The target is a PucR family transcriptional regulator from Bacillales, or possibly one domain of it.

Target sequence: MMLKFRLAFSTPFQAMGNFSQSYIDCDLALKISDESEVFISYAELEPKALIYKIDRAWVEKFTTRIMNKTLDKYADTLETFFKNNLNIQQTADDLFIHRNTLIYRLSKIEKATGYNPKRFKDALTLQLVLWSDKKLKSEEFAN

Starting nanobody (VHH), numbered sequentially along the chain: DVQLVESGGGLVQPGGSLRLSCAASESIDNFYRMAWYRQGPGEQRELVAVIYDDDRQRYADSVKGRFTISRDNAKNMVYLLMSNLRPEDTAVYYCNRYYFGPWGQGTQVTVSS

Modelled complex:
Amino acid sequence: MMLKFRLAFSTPFQAMGNFSQSYIDCDLALKISDESEVFISYAELEPKALIYKIDRAWVEKFTTRIMNKTLDKYADTLETFFKNNLNIQQTADDLFIHRNTLIYRLSKIEKATGYNPKRFKDALTLQLVLWSDKKLKSEEFAN
Amino acid sequence: DVQLVESGGGLVQPGGSLRLSCAASESIDNFYRMAWYRQGPGEQRELVAVIYDDDRQRYADSVKGRFTISRDNAKNMVYLLMSNLRPEDTAVYYCNRYYFGPWGQGTQVTVSS
Repeated sequence: MMLKFRLAFSTPFQAMGNFSQSYIDCDLALKISDESEVFISYAELEPKALIYKIDRAWVEKFTTRIMNKTLDKYADTLETFFKNNLNIQQTADDLFIHRNTLIYRLSKIEKATGYNPKRFKDALTLQLVLWSDKKLKSEEFAN
Repeated sequence: DVQLVESGGGLVQPGGSLRLSCAASESIDNFYRMAWYRQGPGEQRELVAVIYDDDRQRYADSVKGRFTISRDNAKNMVYLLMSNLRPEDTAVYYCNRYYFGPWGQGTQVTVSS
């Protein structure tokens, strides 16, 4: 489902009093969306929104334990890899790099974090920490 | 969790300088970030400066050009060099590995003529 202007749908439900807590509001949806996206899918938003609902102290400890300069350096590579469903060749193509360069970067991430991006449970952990780090950084000097 | 002990605060005149120190109870080699926060009288705690494990630094607008954060991994220390101090810099200063807590006792900086 593509979401561009969800406000119109959530206003009638808020007037009925039962809907607002079940849904991501427009402010949160815009906050967690990439700036380059014109349309966002609710299905893509839901896992990100969990990070914004989790107790902040837990998110801080989780993020700080796992993030390092290597993971930060290759965050875009890793996000692209996850977006491509762990497909090495498609990711290398999208990044305009050789597949051997991508394999090298994924190996560096594993060595630096102890998580193998090619294993689903490890990829899940890495994706959660990347989302968490982006959230915390966007909030640390907000004026 | 790791224990962080702040020191180096004191009473200083406007325009003066201080260096704050943050001593860690563990090696900081693998700490992704270390930060200084401050809380003035009746104010909310605010982020002042951040240093990452590759020595990238970020600063609040109110202290840019006057404060410098640094880390010495060999000594397990993080520093905040404060220059050209102003009365509005008066606060308790805290260092922290996490974005929001837990907090130590901090070190008081008072800028008064």

All structures and binding effects described here are computed predictions, and none has been measured.

## Mutant 1: positions 53 and 59

Two substitutions in the binder's CDR2, aspartate 53 to tyrosine and tyrosine 59 to leucine, improve the modelled interface. The starting design cannot be placed reliably on the target, but this mutant can. Tyr53 rests against target Lys69 and Asp72 and hydrogen-bonds to the latter, while Leu59 only grazes target Phe141. Replacing a negative charge near Asp72 with a hydrogen-bond donor plausibly helps, although the substitutions are not tested separately. This mutant becomes the parent.

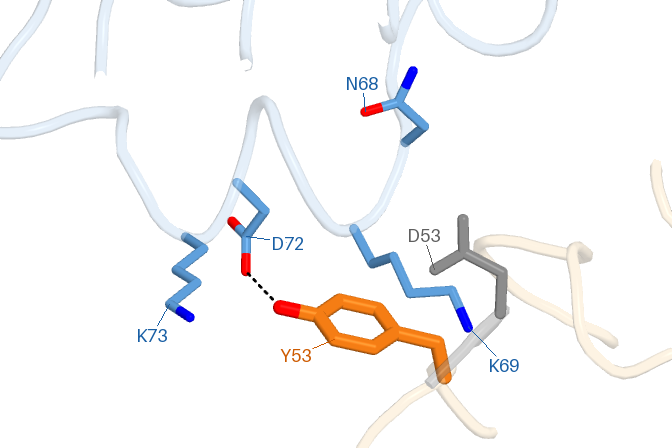
Aspartate 53 to tyrosine near target Lys69 and Asp72, with the old side chain gray, the new one orange and target residues blue. Here and below, any dashes link polar atoms that lie close in one sampled model; the text counts only contacts that most of the models share.

## Mutant 2: position 59

Changing leucine 59 to histidine leaves predicted binding about the same. Both side chains merely brush target Phe141, so their polarity probably matters little. The parent is kept.

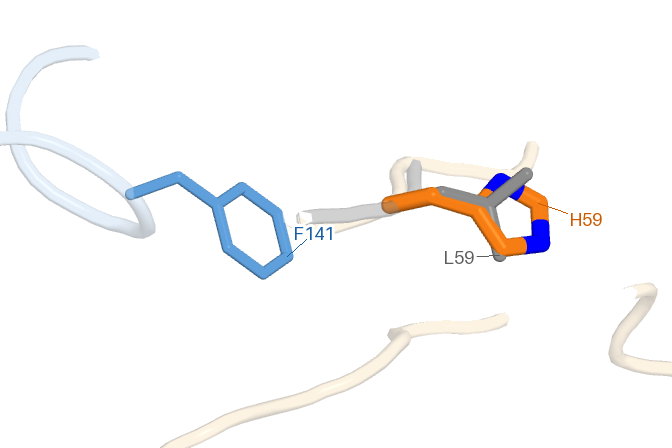
Leucine 59 to histidine beside target Phe141.

## Mutant 3: position 98

With tyrosine 98 to threonine, in CDR3, the modelled interface is essentially as good as before. Either residue lies against target Thr64, a contact that seems not to need a ring. Elsewhere, binder Arg33 gains a salt bridge to target Glu140 and binder Phe100 reaches target Lys61, without net benefit. Tyr98 stays.

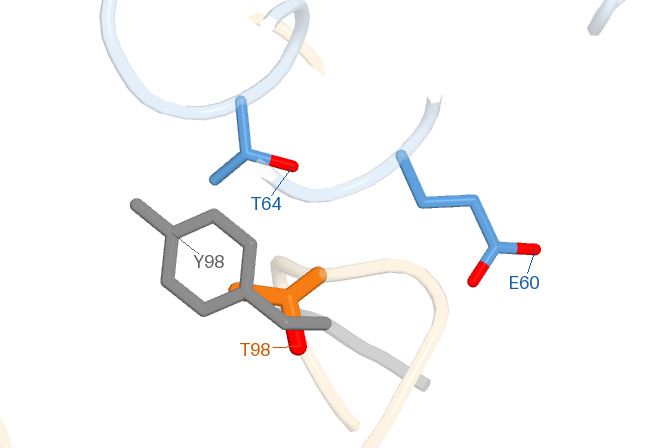
Tyrosine 98 to threonine, with target Glu60 and Thr64.

## Mutant 4: positions 50, 52, 58 and 98

This mutant combines valine 50 to serine, tyrosine 52 to tryptophan, arginine 58 to lysine and tyrosine 98 to methionine. Predicted binding is far weaker, with no dependable placement on the target.

In the parent, Val50 contacts target Phe141, and Tyr52 lies along target Lys137 and hydrogen-bonds to Glu140. Binder Arg58 touches Glu140 and Phe141, forms a salt bridge with Glu140 and hydrogen-bonds to the Lys137 backbone. Disturbing this whole cluster, along with Tyr98's contact to target Thr64, may be too much, but no single substitution can be blamed. The parent stands.

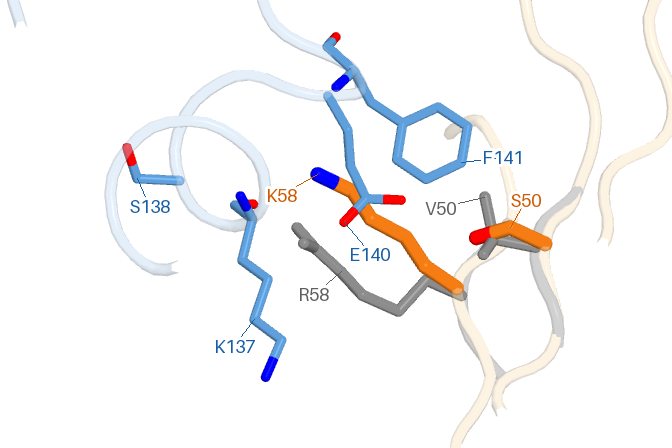
Arginine 58 to lysine and valine 50 to serine, overlaid on the parent's pose near target Lys137, Glu140 and Phe141.

## Mutant 5: positions 32 and 58

Tyrosine 32 to serine, in CDR1, together with arginine 58 to asparagine makes little difference to predicted binding. Tyr32 contacts target Met67, Asn68, Asp72 and Asp133 and hydrogen-bonds to Asp133 and Lys137, whereas serine reaches only Asn68 and Asp72. Asn58 retains just Phe141, and binder Tyr53 and Arg56 lose their polar links to Asp72.

Other changes may compensate. Binder Arg33 forms a salt bridge to Glu140, binder Asn30 makes a backbone hydrogen bond with target Lys69, and binder Asp54 no longer sits near the like-charged Asp72. Neither substitution is kept.

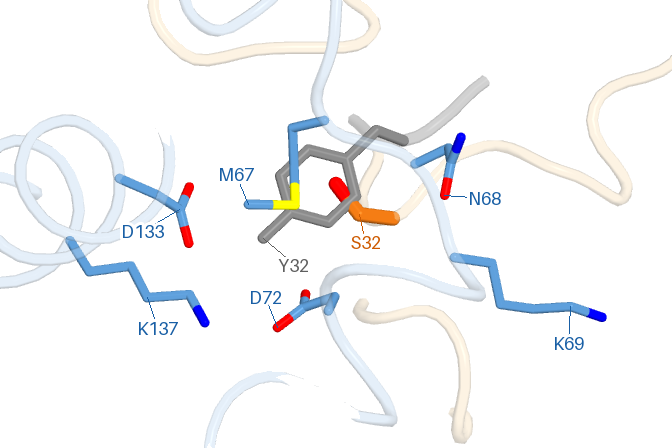
Tyrosine 32 to serine, with target Met67, Asn68, Asp72, Asp133 and Lys137.

## Mutant 6: position 53

When tyrosine 53 is changed to arginine, the modelled interface deteriorates sharply and no credible pose remains. Arginine might seem a natural partner for target Asp72, but the tyrosine also lies against target Lys69, with Lys73 nearby. This mixed-charge patch may suit a neutral hydrogen-bonding group better than either arginine or the original aspartate. The parent keeps Tyr53.

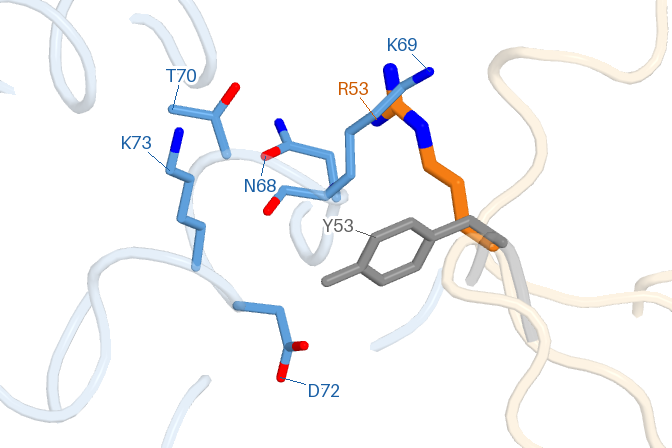
Tyrosine 53 to arginine, overlaid on the parent's pose near target Lys69, Asp72 and Lys73.

## Mutant 7: position 100

Phenylalanine 100 to histidine, in CDR3, gives stronger predicted binding. Phenylalanine contacts target Ala57, while histidine settles against the same helix at Glu60, with both side-chain and backbone hydrogen bonds. A polar ring can engage a carboxylate in a way that a phenyl ring cannot, which probably explains the gain. The like-charge approach of binder Asp54 to target Asp72 also disappears. This mutant is the new parent.

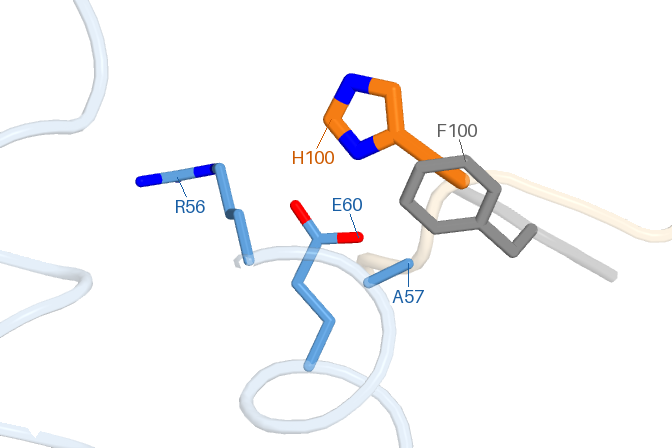
Phenylalanine 100 to histidine, with target Arg56, Ala57 and Glu60.

## Mutant 8: positions 58, 59, 100 and 101

Predicted binding is weaker with arginine 58 to lysine, leucine 59 to tyrosine, histidine 100 to leucine and glycine 101 to aspartate. Lys58 preserves the salt bridge to target Glu140 and the hydrogen bond to the Lys137 backbone. Position 59 stays marginal, and position 101 has no lasting contact in either form. Leu100 gives up the hydrogen bonds to target Glu60 and touches Thr64 instead. That loss is the likeliest cause, though it is not isolated. The parent is retained.

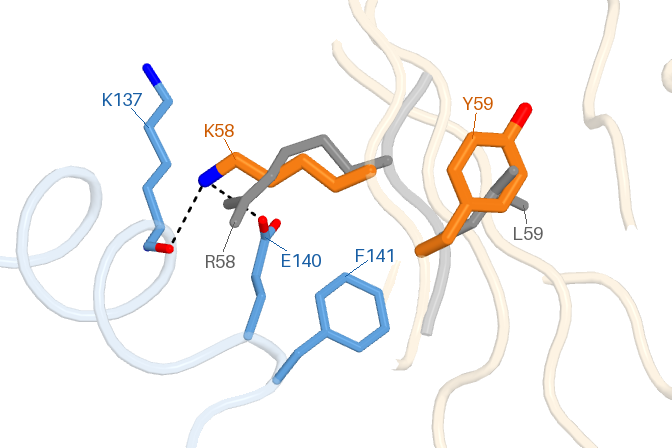
Arginine 58 to lysine and leucine 59 to tyrosine, with target Lys137, Glu140 and Phe141.

## Mutant 9: position 29

Changing aspartate 29 to leucine, in CDR1, makes predicted binding far weaker, and the binder loses its defined position. Asp29 only skims target Lys69, so the contacts do not explain an effect this large. Loop shape or longer-range charge attraction could be involved. Asp29 stays.

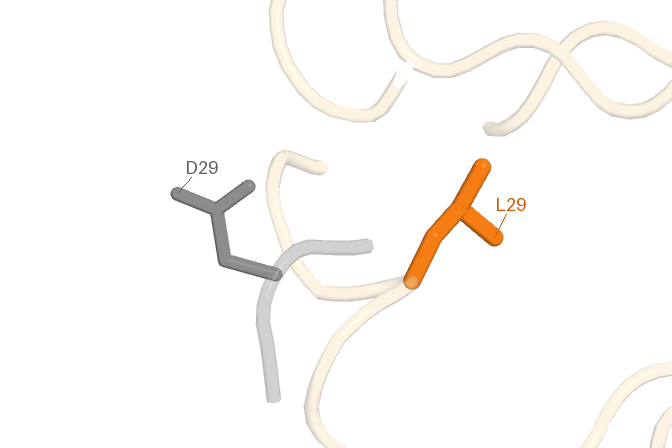
Aspartate 29 to leucine, overlaid on the parent's pose, with no target residue close enough to be drawn.

## Mutant 10: position 98

Tyrosine 98 to isoleucine causes the modelled interface to deteriorate greatly. In the present parent, Tyr98 lies against target Leu136 and hydrogen-bonds to its backbone and to target Arg56 and Glu140. Isoleucine, shorter and without a hydroxyl, reaches only Thr64. Threonine was tolerated in mutant 3, but tyrosine then touched only Thr64 itself, so the cost of replacing it seems to depend on the parent. The substitution is dropped.

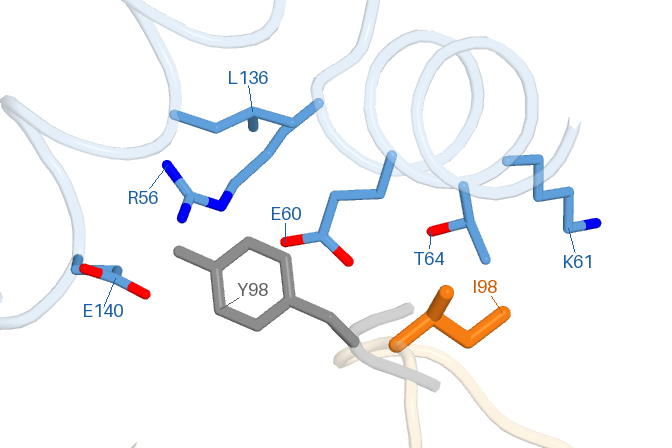
Tyrosine 98 to isoleucine, with target Arg56, Thr64, Leu136 and Glu140.

## Mutant 11: position 58

With arginine 58 to phenylalanine, predicted binding is weaker. The ring still touches target Glu140 and Phe141 but can form neither the salt bridge nor the hydrogen bond to the Lys137 backbone. Binder Tyr52 gains contact with Phe141, while framework residues Leu47 and Ala60 lose their hold on this patch. The lost polar bonds probably matter here because, unlike in mutant 5, no new salt bridge to Glu140 replaces them. The parent is unchanged.

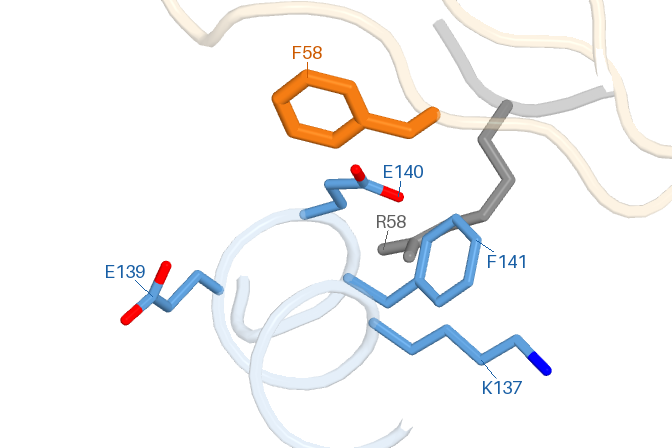
Arginine 58 to phenylalanine, with target Lys137, Glu140 and Phe141.

## Mutant 12: positions 52, 97, 98 and 101

The combination of tyrosine 52 to aspartate, arginine 97 to glutamine, tyrosine 98 to lysine and glycine 101 to aspartate yields much weaker predicted binding. Asp52 no longer engages target Lys137 or Glu140, and Gln97 loses arginine's contact and backbone hydrogen bond with target Thr64. Lys98 touches only Thr64, and Asp101 finds no partner. Binder Tyr32 and Tyr53 also lose hydrogen bonds. The losses are too widespread to assign to one substitution, and none is kept.

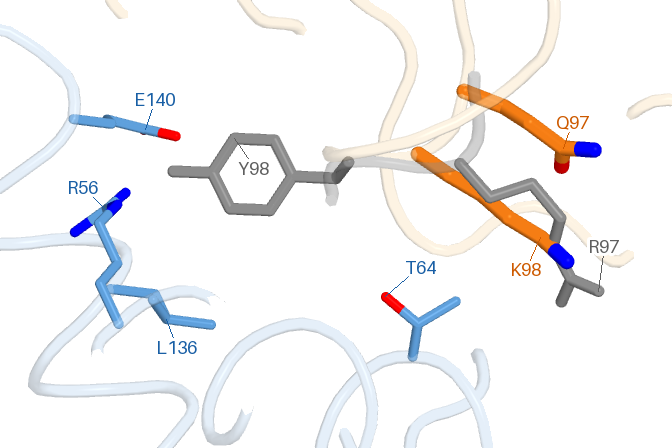
Tyrosine 98 to lysine and arginine 97 to glutamine, with target Arg56, Thr64, Leu136 and Glu140.

## Mutant 13: positions 29, 32, 59 and 98

Under aspartate 29 to glutamine, tyrosine 32 to phenylalanine, leucine 59 to phenylalanine and tyrosine 98 to tryptophan, the modelled interface deteriorates severely. Phe32 fills the same site as tyrosine but lacks the hydroxyl that bonds to target Asp133 and Lys137. Trp98 keeps contact with target Leu136, yet trades tyrosine's hydrogen bonds for a bond to Thr64. Gln29 loses the slight contact with target Lys69, and Phe59 remains peripheral. The missing hydroxyls may contribute, as may the removal of Asp29, which was costly in mutant 9. The parent stands.

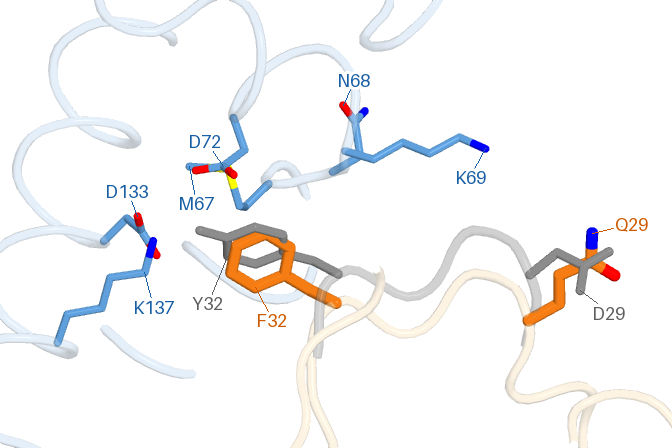
Tyrosine 32 to phenylalanine and aspartate 29 to glutamine, with target Asn68, Lys69, Asp133 and Lys137.

## Mutant 14: positions 30, 53, 59 and 99

Asparagine 30 to aspartate, tyrosine 53 to serine, leucine 59 to tyrosine and tyrosine 99 to histidine together improve the modelled interface. Where Asn30 only brushed target Lys69, Asp30 makes a backbone-to-backbone hydrogen bond with it. Ser53 keeps the Lys69 contact and the hydrogen bond to target Asp72, suggesting that a hydroxyl serves here without a ring. His99 replaces simple contact with target Glu60 by a backbone hydrogen bond, and Tyr59 hardly engages Phe141.

The new bonds may outweigh the return of binder Asp54 to the vicinity of Asp72, but the credit belongs to the set. This mutant becomes the parent.

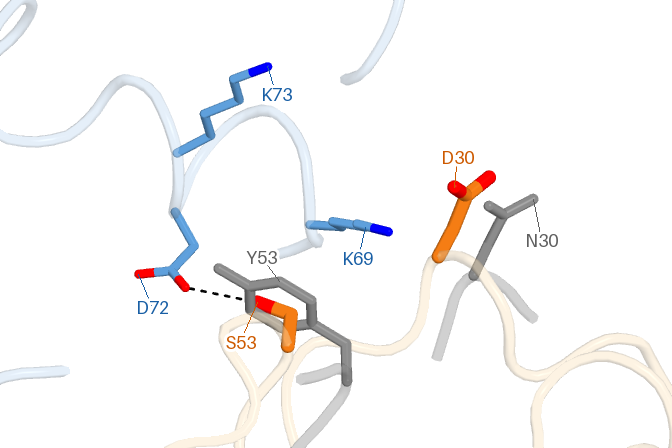
Tyrosine 53 to serine and asparagine 30 to aspartate, with target Lys69, Asp72 and Lys73.

## Mutant 15: position 57

Glutamine 57 to threonine, in CDR2, leaves predicted binding effectively unchanged. Neither residue makes lasting contact with the target, and the parent is kept.

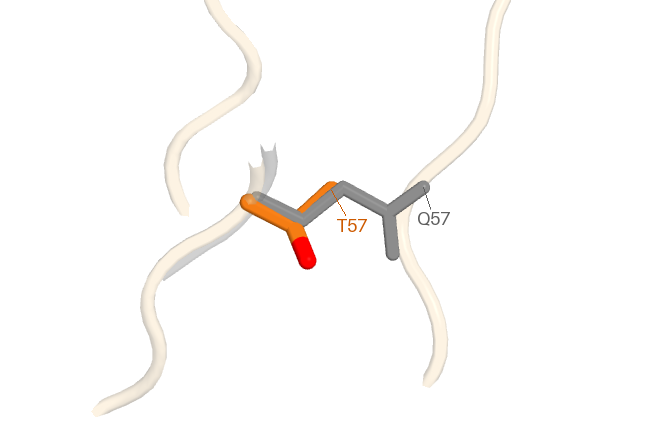
Glutamine 57 to threonine, with no target residue close enough to be drawn.

## What the predictions favor

Mutant 14 is the best design overall, with far stronger predicted binding than the start and a moderately confident interface. It carries Asp30, Ser53, His99 and His100, while position 59 has returned to tyrosine.

Final sequence: DVQLVESGGGLVQPGGSLRLSCAASESIDDFYRMAWYRQGPGEQRELVAVIYSDDRQRYADSVKGRFTISRDNAKNMVYLLMSNLRPEDTAVYYCNRYHHGPWGQGTQVTVSS

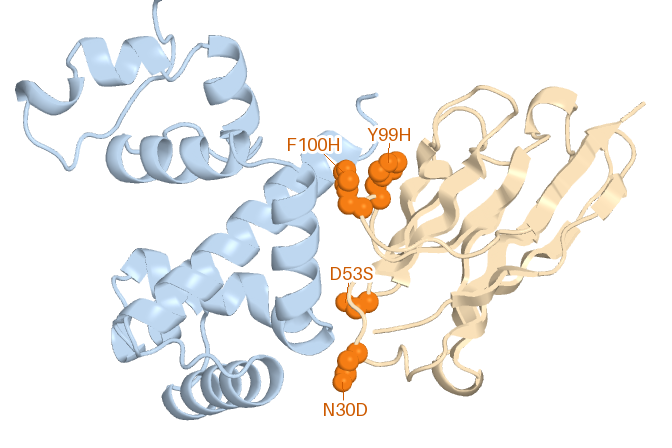
The final complex, with the target pale blue, the binder pale orange and side chains that differ from the start as orange spheres.

At target Glu60, the predictions favor a polar ring at binder position 100, supported by a backbone hydrogen bond from His99. Beside these, Arg97 touches target Thr64 and Tyr98 spans Glu60 and Leu136. Tyrosine is the safest choice at 98, although its earlier hydrogen bonds are absent from the final model.

Around target Lys137, Glu140 and Phe141, they favor hydrogen bonding from Tyr32 and Tyr52, positive charge from Arg33 and Arg58, and small or aliphatic side chains at 47, 50 and 60 against the Phe141 ring. At target Lys69 and Asp72, they favor a neutral hydroxyl at 53 and a backbone hydrogen bond from 30, with aspartate retained at 29.

The substitutions to avoid are arginine at 53, leucine at 29, phenylalanine at 58 and isoleucine at 98, each of which weakens predicted binding on its own. Positions 57 and 59 appear to offer little to gain or lose.